# Mutating a nanobody against EspC

The target was excreted virulence factor EspC from Micromonospora, possibly a single domain of it: MPPPDGLTEDQLKVATDALRKDAKEWLRWSHTLYTASQTAAGLTLRGGEMCVLSEMIGLPDLYAAVKQQAAELALAGAATFLDVSDALILAARYYDESDQNARQRLTPR

The starting nanobody, numbered sequentially rather than by an antibody scheme, was: QVQLVESGGGLVQAEGSLRLSCLVSGDTSYYRYLGWYRQAPGKQREFVARIHFLGRTEYADSVRGRFTISKDNSKKTLYLQMGSLQPEDTAVYYCRLEADEDYWGQGTQVTVSS

Co-folded model of the target and the binder:
């Protein structure tokens, strides 16, 4: 009895392999954004490295604020990409479990 | 190759505290979770706590409020702060790194005396 979804066993395996491959890419992109967030958070301007005029107009404070916002955005992106990766893994596991349950019903232990 | 080395286990009195450490070395480019599991004699290994690489934490109901998982990325170290220890917490505690493959440490014995 073929599964009700109309997919063959080989087509289902190809689909779950593709889901896992995509999940690995989203995880890699998530790690990349996390690294970017940490790099941005570590950037500083030291007072002696700036001219007096730029300090008078508040450039070090502005730089710190922009840097913090960029780091927070990158971190939020990393979290979103991780959620996508996790969702793809859960989808692949769901199809694996459904296929195994169908085999168990068709093949007595 | 990824290597996990636990330390900090030992004998402690009930209601005491203990901090476990797990040093992570090797190629850890793309992991999902670092975690702690434990196995008491004659029982199956059970989940204790885990932390996503981004810092989200999860705890087993039996340890919620008593144990705290954390990590220090600069030291490549995972921690488990265990408080209000009970004799039921006696087990071998294992560090786990979840990636494409799972990696396990050798385990460290925690014994809580009554």
């Amino acid at each position: 009895m073929p599964p009700p979804d109309g997919l063959t066993e080989d087509q289902l395996k190809v689909a779950t392999d593709a889901l896992r491959k995509d999940a690995k890419e989203w995880l890699r992109w998530s790690h990349t954004l996390y690294t970017a967030s940490q790099t941005a958070a570590g950037l500083t301007l030291r007072g002696g490295e700036m001219c007096v005029l730029s300090e008078m107009i508040g450039l070090p404070d502005l730089y710190a604020a922009v840097k913090q916002q960029a780091a927070e955005l990158a971190l939020a992106g990393a979290a979103t990409f991780l959620d996508v990766s996790d969702a793809l893994i859960l989808a692949a596991r769901y199809y694996d479990e459904s296929d195994q349950n169908a085999r168990q019903r068709l093949t007595p232990r | 190759q990824v290597q996990l080395v636990e330390s900090g286990g030992g004998l402690v009195q009930a209601e005491g505290s203990l901090r476990l450490s797990c040093l992570v070395s090797g190629d850890t480019s793309y992991y999902r979770y670092l975690g702690w599991y434990r196995q008491a004699p004659g029982k199956q290994r059970e989940f204790v706590a885990r932390i996503h690489f981004l810092g989200r934490t999860e705890y087993a109901d039996s340890v919620r409020g008593r144990f705290t998982i954390s990590k220090d990325n600069s030291k490549k170290t995972l921690y488990l702060q265990m408080g209000s220890l009970q004799p039921e917490d006696t087990a071998v505690y294992y560090c786990r790194l979840e990636a494409d493959e799972d990696y396990w440490g050798q385990g460290t014995q925690v014994t809580v005396s009554s």

Every structure and outcome here was computed rather than measured, so take them as likely but untested predictions.

## Trial 1: Y to E at position 30, R to I at 32, L to N at 54

The binder's Y30 lay against target L27, R28 and H31. Its R32 hydrogen-bonded to target S85 and formed a salt bridge with D86, while its L54 covered target Y34, A78, A79 and L82.

Predicted affinity was far lower than at the start, and no reliable pose emerged. Losing both a salt bridge and hydrophobic cover probably hurt.

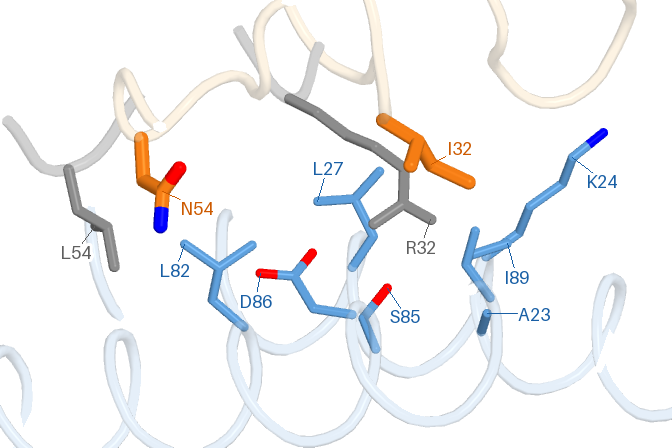
The I32 and N54 mutations near target L27, S85 and D86, with old side chains gray, new ones orange and target residues blue. Each close-up shows one of several predicted models, with close polar atoms joined by dashes; a bond that most other predictions lack is treated as absent in the text.

## Trial 2: R to W at position 32, L to S at 54, D to W at 100

Back in the starting design, R32 and D100 paired with target D86 and K24, and L54 sat on the hydrophobic patch.

This variant had much lower predicted affinity and no dependable pose. Tryptophan cannot replace either charge, and serine offers little to pack against, so any of the three could have contributed.

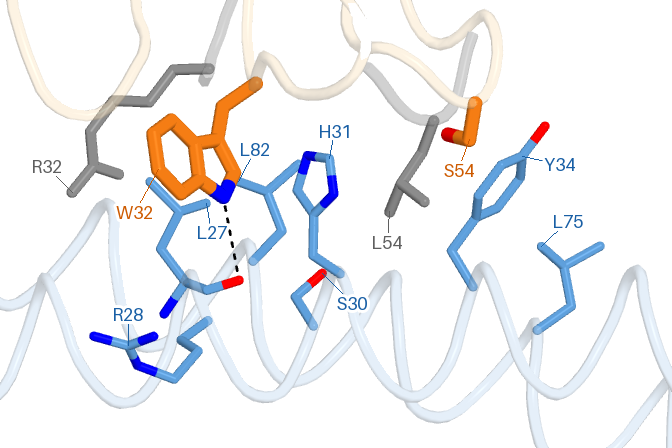
The W32 and S54 mutations near target L27, Y34 and L82.

## Trial 3: S to R at position 29, Y to K at 33

In CDR1, S29 made a backbone hydrogen bond to target H31, and Y33 only grazed target D86.

Predicted affinity was essentially unchanged, so the start remained the running best. R29 kept the bond, which needs no particular side chain, and K33 found no lasting partner.

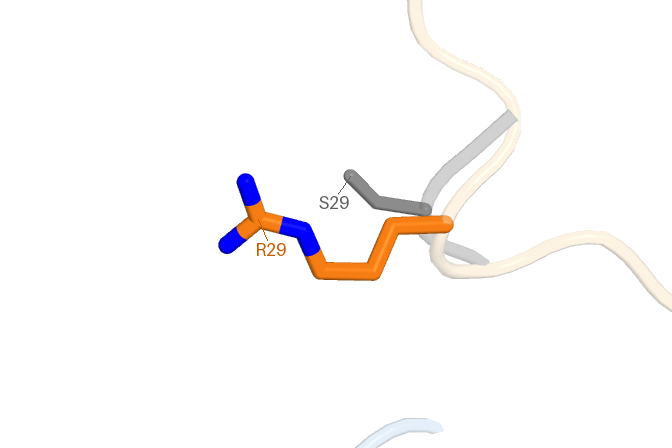
The R29 mutation, with no target residue near enough to draw.

## Trial 4: Y to D at position 31, R to I at 32, F to V at 53

The binder's Y31 bonded through its backbone to target H31, and R32 paired with target D86. In CDR2, F53 spread across target L27, S30, H31, Y34 and L82.

The result was far lower predicted affinity. With no trustworthy pose, we can only suspect the missing arginine and aromatic ring.

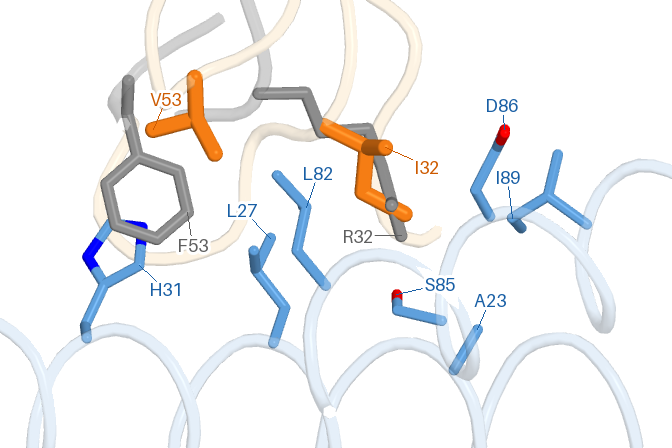
The I32 and V53 mutations near target H31, L82 and D86.

## Trial 5: T to I at position 28, Y to T at 30, L to M at 54

The binder's T28 had no stable contact, Y30 touched target L27, R28 and H31, and L54 occupied the hydrophobic patch.

Predicted affinity was higher, and this became the running best. I28 stayed free, T30 kept target L27 and H31, and the binder's Y33 settled against target D86. M54 touched the same residues as leucine, perhaps fitting better through its flexibility, though its effect was not isolated.

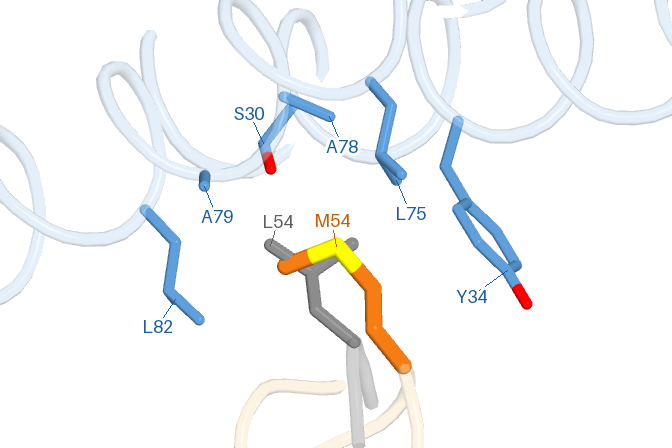
The M54 mutation among target Y34, A78, A79 and L82.

## Trial 6: Y to K at position 33, F to Y at 53, M to L at 54

The binder's Y33 now hydrogen-bonded to target D86, while F53 and M54 shared target Y34 and L82.

Predicted affinity came out far lower. Yet K33 gained a salt bridge to target D86, Y53 added hydrogen bonds to target S30 and H31, and L54 kept the patch. The contacts don't explain this, although stripping water from polar groups can cost more than their new bonds repay.

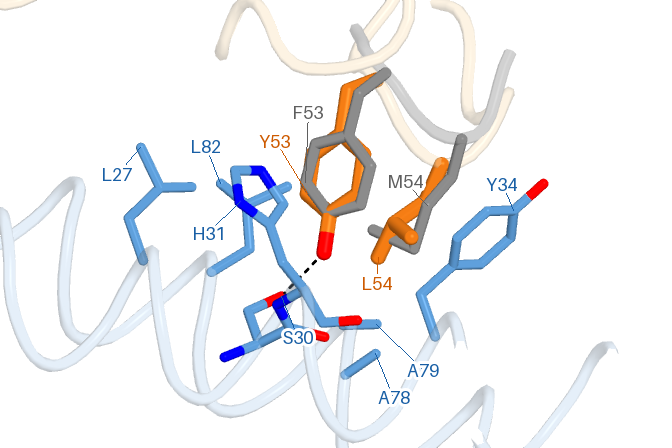
The Y53 and L54 mutations near target S30, H31 and Y34.

## Trial 7: L to I at position 34, H to N at 52, E to D at 101

Of these binder residues, only H52 consistently touched the target, at L82.

Together the mutations gave higher predicted affinity and were carried forward. N52 still touched target L82 and the other two still had no partner, so the contacts leave the gain unexplained.

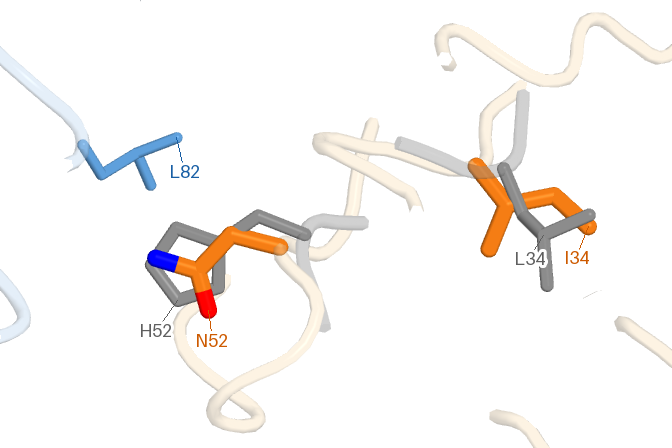
The N52 and I34 mutations, with target L82.

## Trial 8: S to T at position 29, R to N at 32, F to R at 53

The binder's S29 brushed target H31, R32 bonded to target S85 and D86, and F53 lay on target S30, H31, Y34 and L82.

Predicted affinity was much lower, without a convincing pose. Removing one charge and putting another on a largely nonpolar surface may both have hurt.

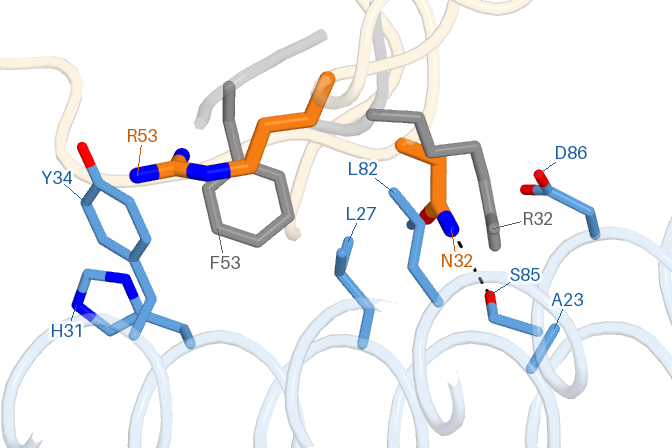
The N32 and R53 mutations near target Y34, L82 and D86.

## Trial 9: E to Y at position 98, D to L at 100

Now look at CDR3, where E98 hardly reached target R93 and D100 rested on target K24.

Higher predicted affinity made this the running best. Y98 lay against target R109 and hydrogen-bonded to its backbone. L100 covered target A23 and K24 and bonded through its own backbone to target R93. These additions plausibly outweighed a lost hydrogen bond between binder R32 and target S85.

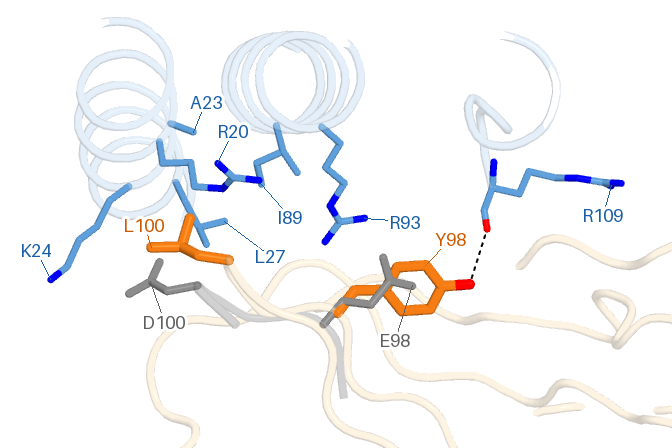
The Y98 and L100 mutations near target A23, K24, R93 and R109.

## Trial 10: M to I at position 54, L to E at 100

The binder's M54 covered target Y34, A78, A79 and L82, and its L100 covered target A23 and K24.

Predicted affinity was lower. I54 traded target L82 for L75. E100 formed a salt bridge with target K24 but lost A23 and the bond to R93. An exposed charge pair may have been poor compensation.

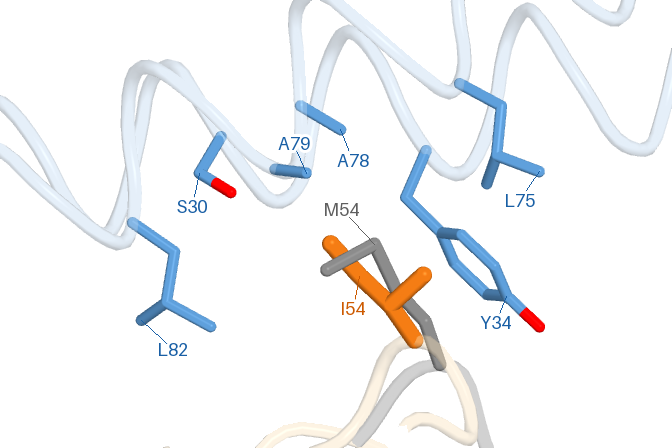
The I54 mutation near target Y34, L75 and L82.

## Trial 11: Y to K at position 33, L to D at 100

The binder's Y33 touched target L82 and D86, while L100 engaged target A23, K24 and R93.

This pair left predicted affinity lower. K33 and D100 made salt bridges to target D86 and K24 but dropped the other contacts, suggesting that packing mattered more here than matching charges.

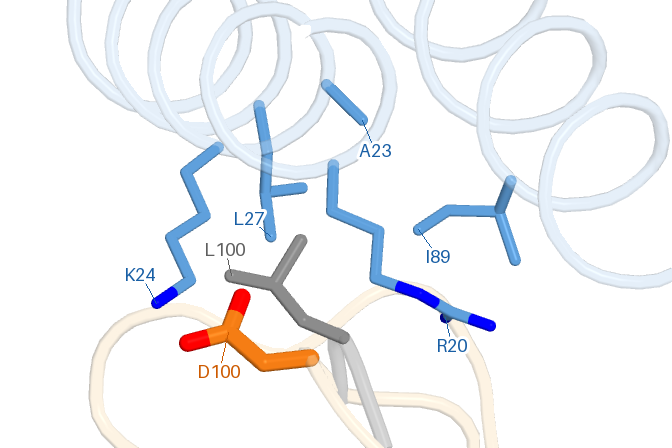
The D100 mutation near target A23 and K24.

## Trial 12: R to F at position 50, N to Y at 52, F to E at 53

In CDR2, R50 touched target R109, N52 touched target L82, and F53 spanned target S30, H31, Y34 and L82.

Far lower predicted affinity followed, and the pose was uncertain. A carboxylate in place of the ring is a plausible cause, though not an isolated one.

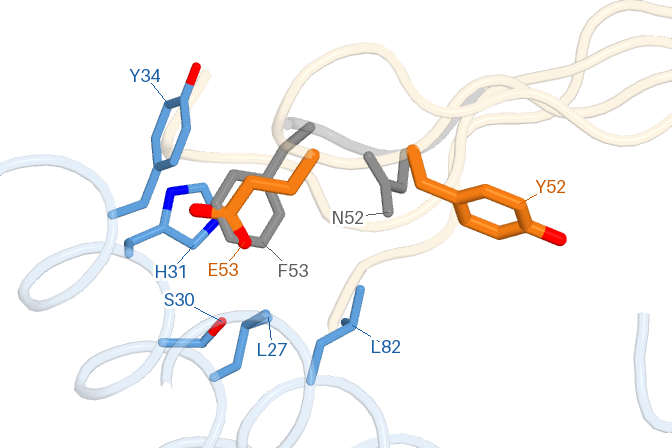
The E53 and Y52 mutations laid onto the earlier pose, near target H31, Y34 and L82.

## Trial 13: F to L at position 53, E to L at 58

The binder's F53 held those same four target residues, while E58 only skimmed target R109.

Predicted affinity was far lower, with no settled pose. Since E58 contributed little contact, hydrophobicity alone was probably insufficient at position 53.

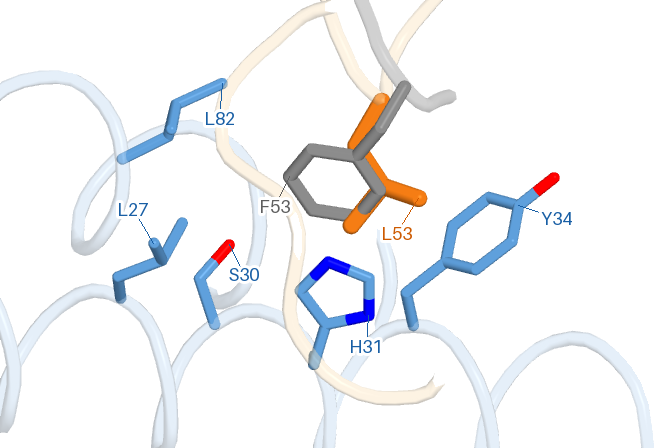
The L53 mutation near target S30, H31, Y34 and L82.

## Trial 14: F to E at position 53, Y to H at 59

The binder's F53 sat between target H31, Y34 and L82, and Y59 grazed target R109.

The variant showed much lower predicted affinity, and its pose shifted. E53 hydrogen-bonded to target H31 and touched Y34 but lost L82, while H59 had no lasting contact. A polar bond apparently could not replace the ring's broad face.

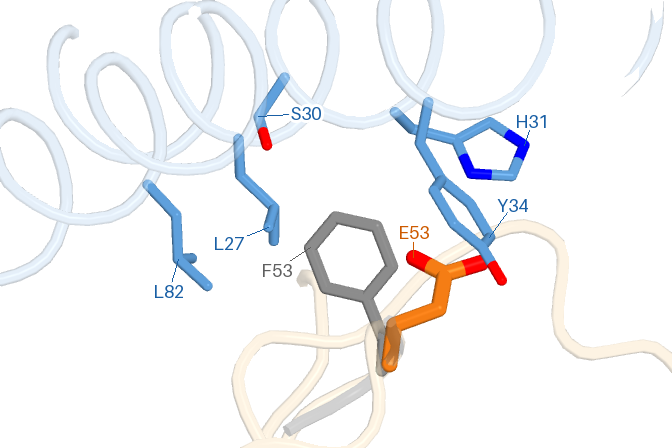
The E53 mutation near target H31, Y34 and L82.

## Trial 15: T to K at position 30, R to L at 32, Y to L at 59

The binder's T30 touched target H31, and Y59 brushed target R109. Its R32 lay along target L27, L82 and I89 while pairing with D86.

Predicted affinity ended far lower, and no credible pose appeared. Leucine likely lacked the reach and charge that served position 32.

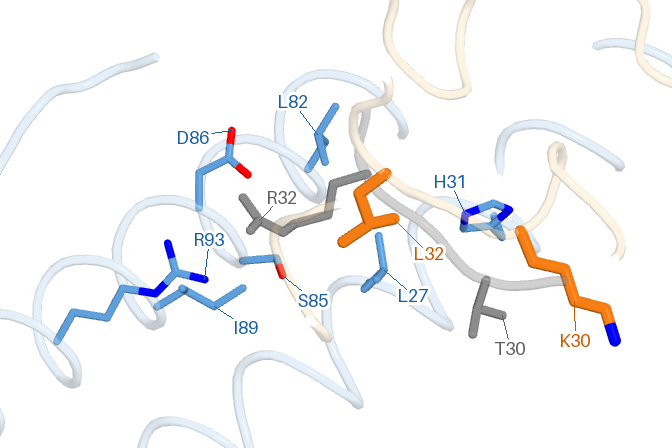
The L32 and K30 mutations laid onto the earlier pose, near target H31, D86 and I89.

## Trial 16: T to K at position 30, R to V at 32

In the running best, T30 leaned on target H31 and R32 reached target D86.

Predicted affinity was much lower. In a shifted pose, K30 scarcely met target H31, V32 touched target H31 and L82, and CDR3 lost bonds to target R93. The arginine may have helped hold the whole binder in register.

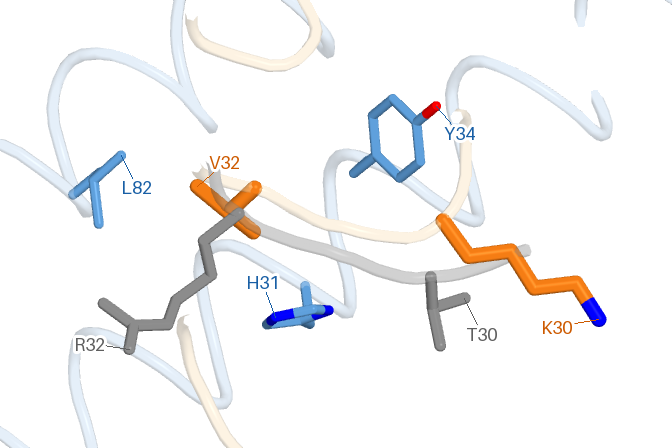
The V32 and K30 mutations near target H31, Y34 and L82, with the old binder laid onto the new pose.

## Trial 17: Y to R at position 31, F to R at 53, Y to L at 98

The binder's Y31 and F53 both met target H31, and Y98 held target R109.

These mutations gave far lower predicted affinity and no reliable pose. Removing three rings probably cost too much packing.

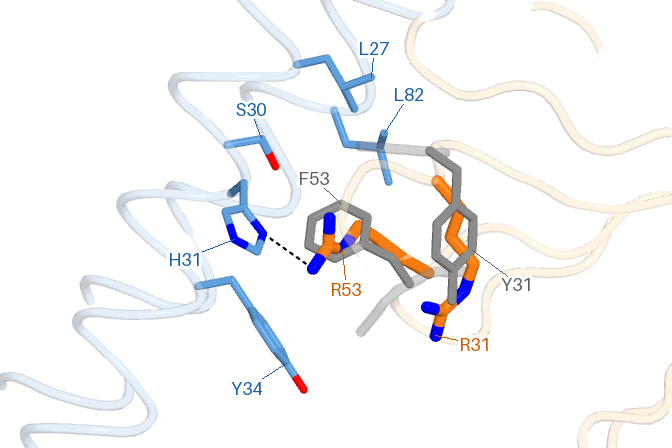
The R53 and R31 mutations near target H31, Y34 and L82.

## Trial 18: T to S at position 30, M to L at 54, Y to H at 98

The binder's T30 touched target H31, M54 covered the hydrophobic patch, and Y98 bonded to target R109.

Predicted affinity proved far lower. The new serine only brushed the target, L54 missed target L82, H98 had no stable partner, and L100 lost contacts too. Several small losses likely added up.

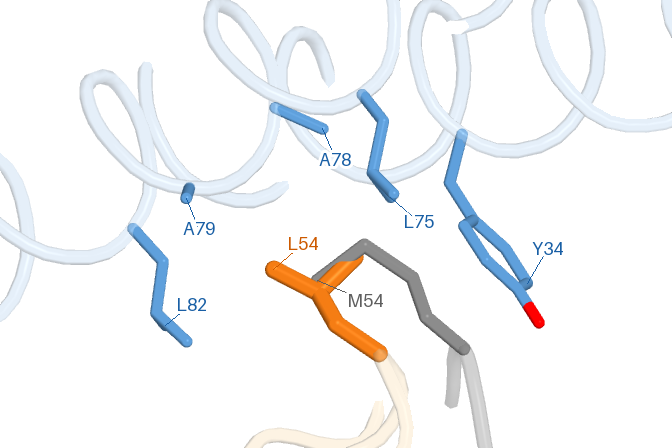
The L54 mutation near target Y34, A78, A79 and L82.

## Trial 19: R to N at position 32, A to F at 99, L to D at 100

The binder's R32 paired with target D86, A99 grazed target I89, and L100 covered target A23 and K24.

Predicted affinity was lower. N32 and F99 both touched target L27, and D100 formed salt bridges with target R20 and K24, perhaps partly offsetting the lost arginine.

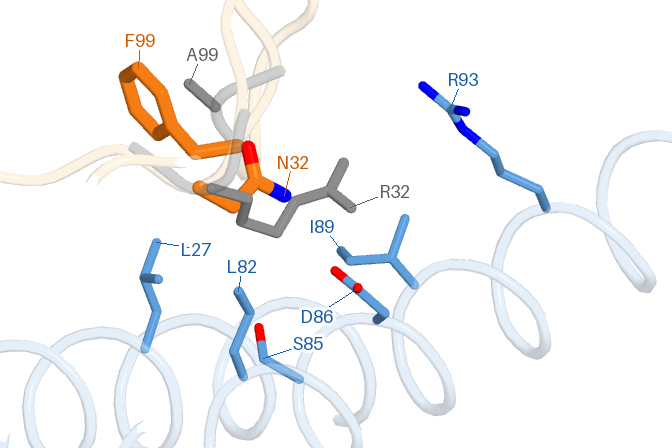
The N32 and F99 mutations near target L27, D86 and I89.

## The resulting design and what the predictions favored

The overall best came from trial 9, with far higher predicted affinity than the start. It carried I28, T30, I34, N52, M54, Y98, L100 and D101: QVQLVESGGGLVQAEGSLRLSCLVSGDISTYRYIGWYRQAPGKQREFVARINFMGRTEYADSVRGRFTISKDNSKKTLYLQMGSLQPEDTAVYYCRLYALDDYWGQGTQVTVSS

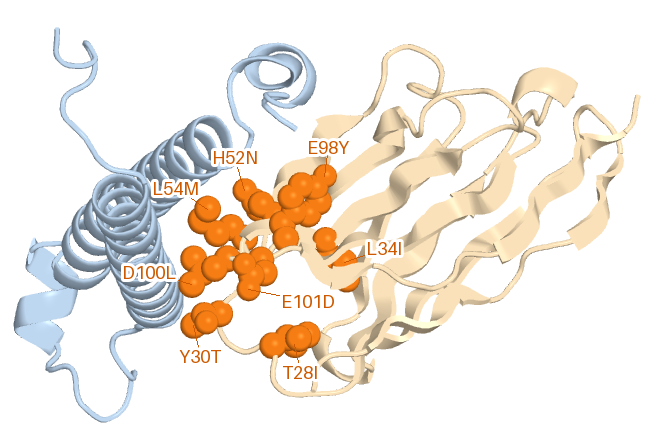
The final complex, with the target pale blue, the binder pale orange and mutated side chains as orange spheres.

So what did EspC want? Mutations always came in groups, so each preference is an inference. The predictions favored a long, positive arginine at binder position 32, reaching across target L27 and I89 to D86, and phenylalanine at 53 against target H31, Y34 and L82.

Around that core, they favored flexible methionine at 54 on the hydrophobic patch, tyrosines at 33 and 98 to pack and hydrogen-bond with target D86 and R109, and leucine at 100 against target A23 and K24. They disfavored replacing the binder's R32 or F53, even with tyrosine or leucine at 53, and trading packing at 33 or 100 for a salt bridge.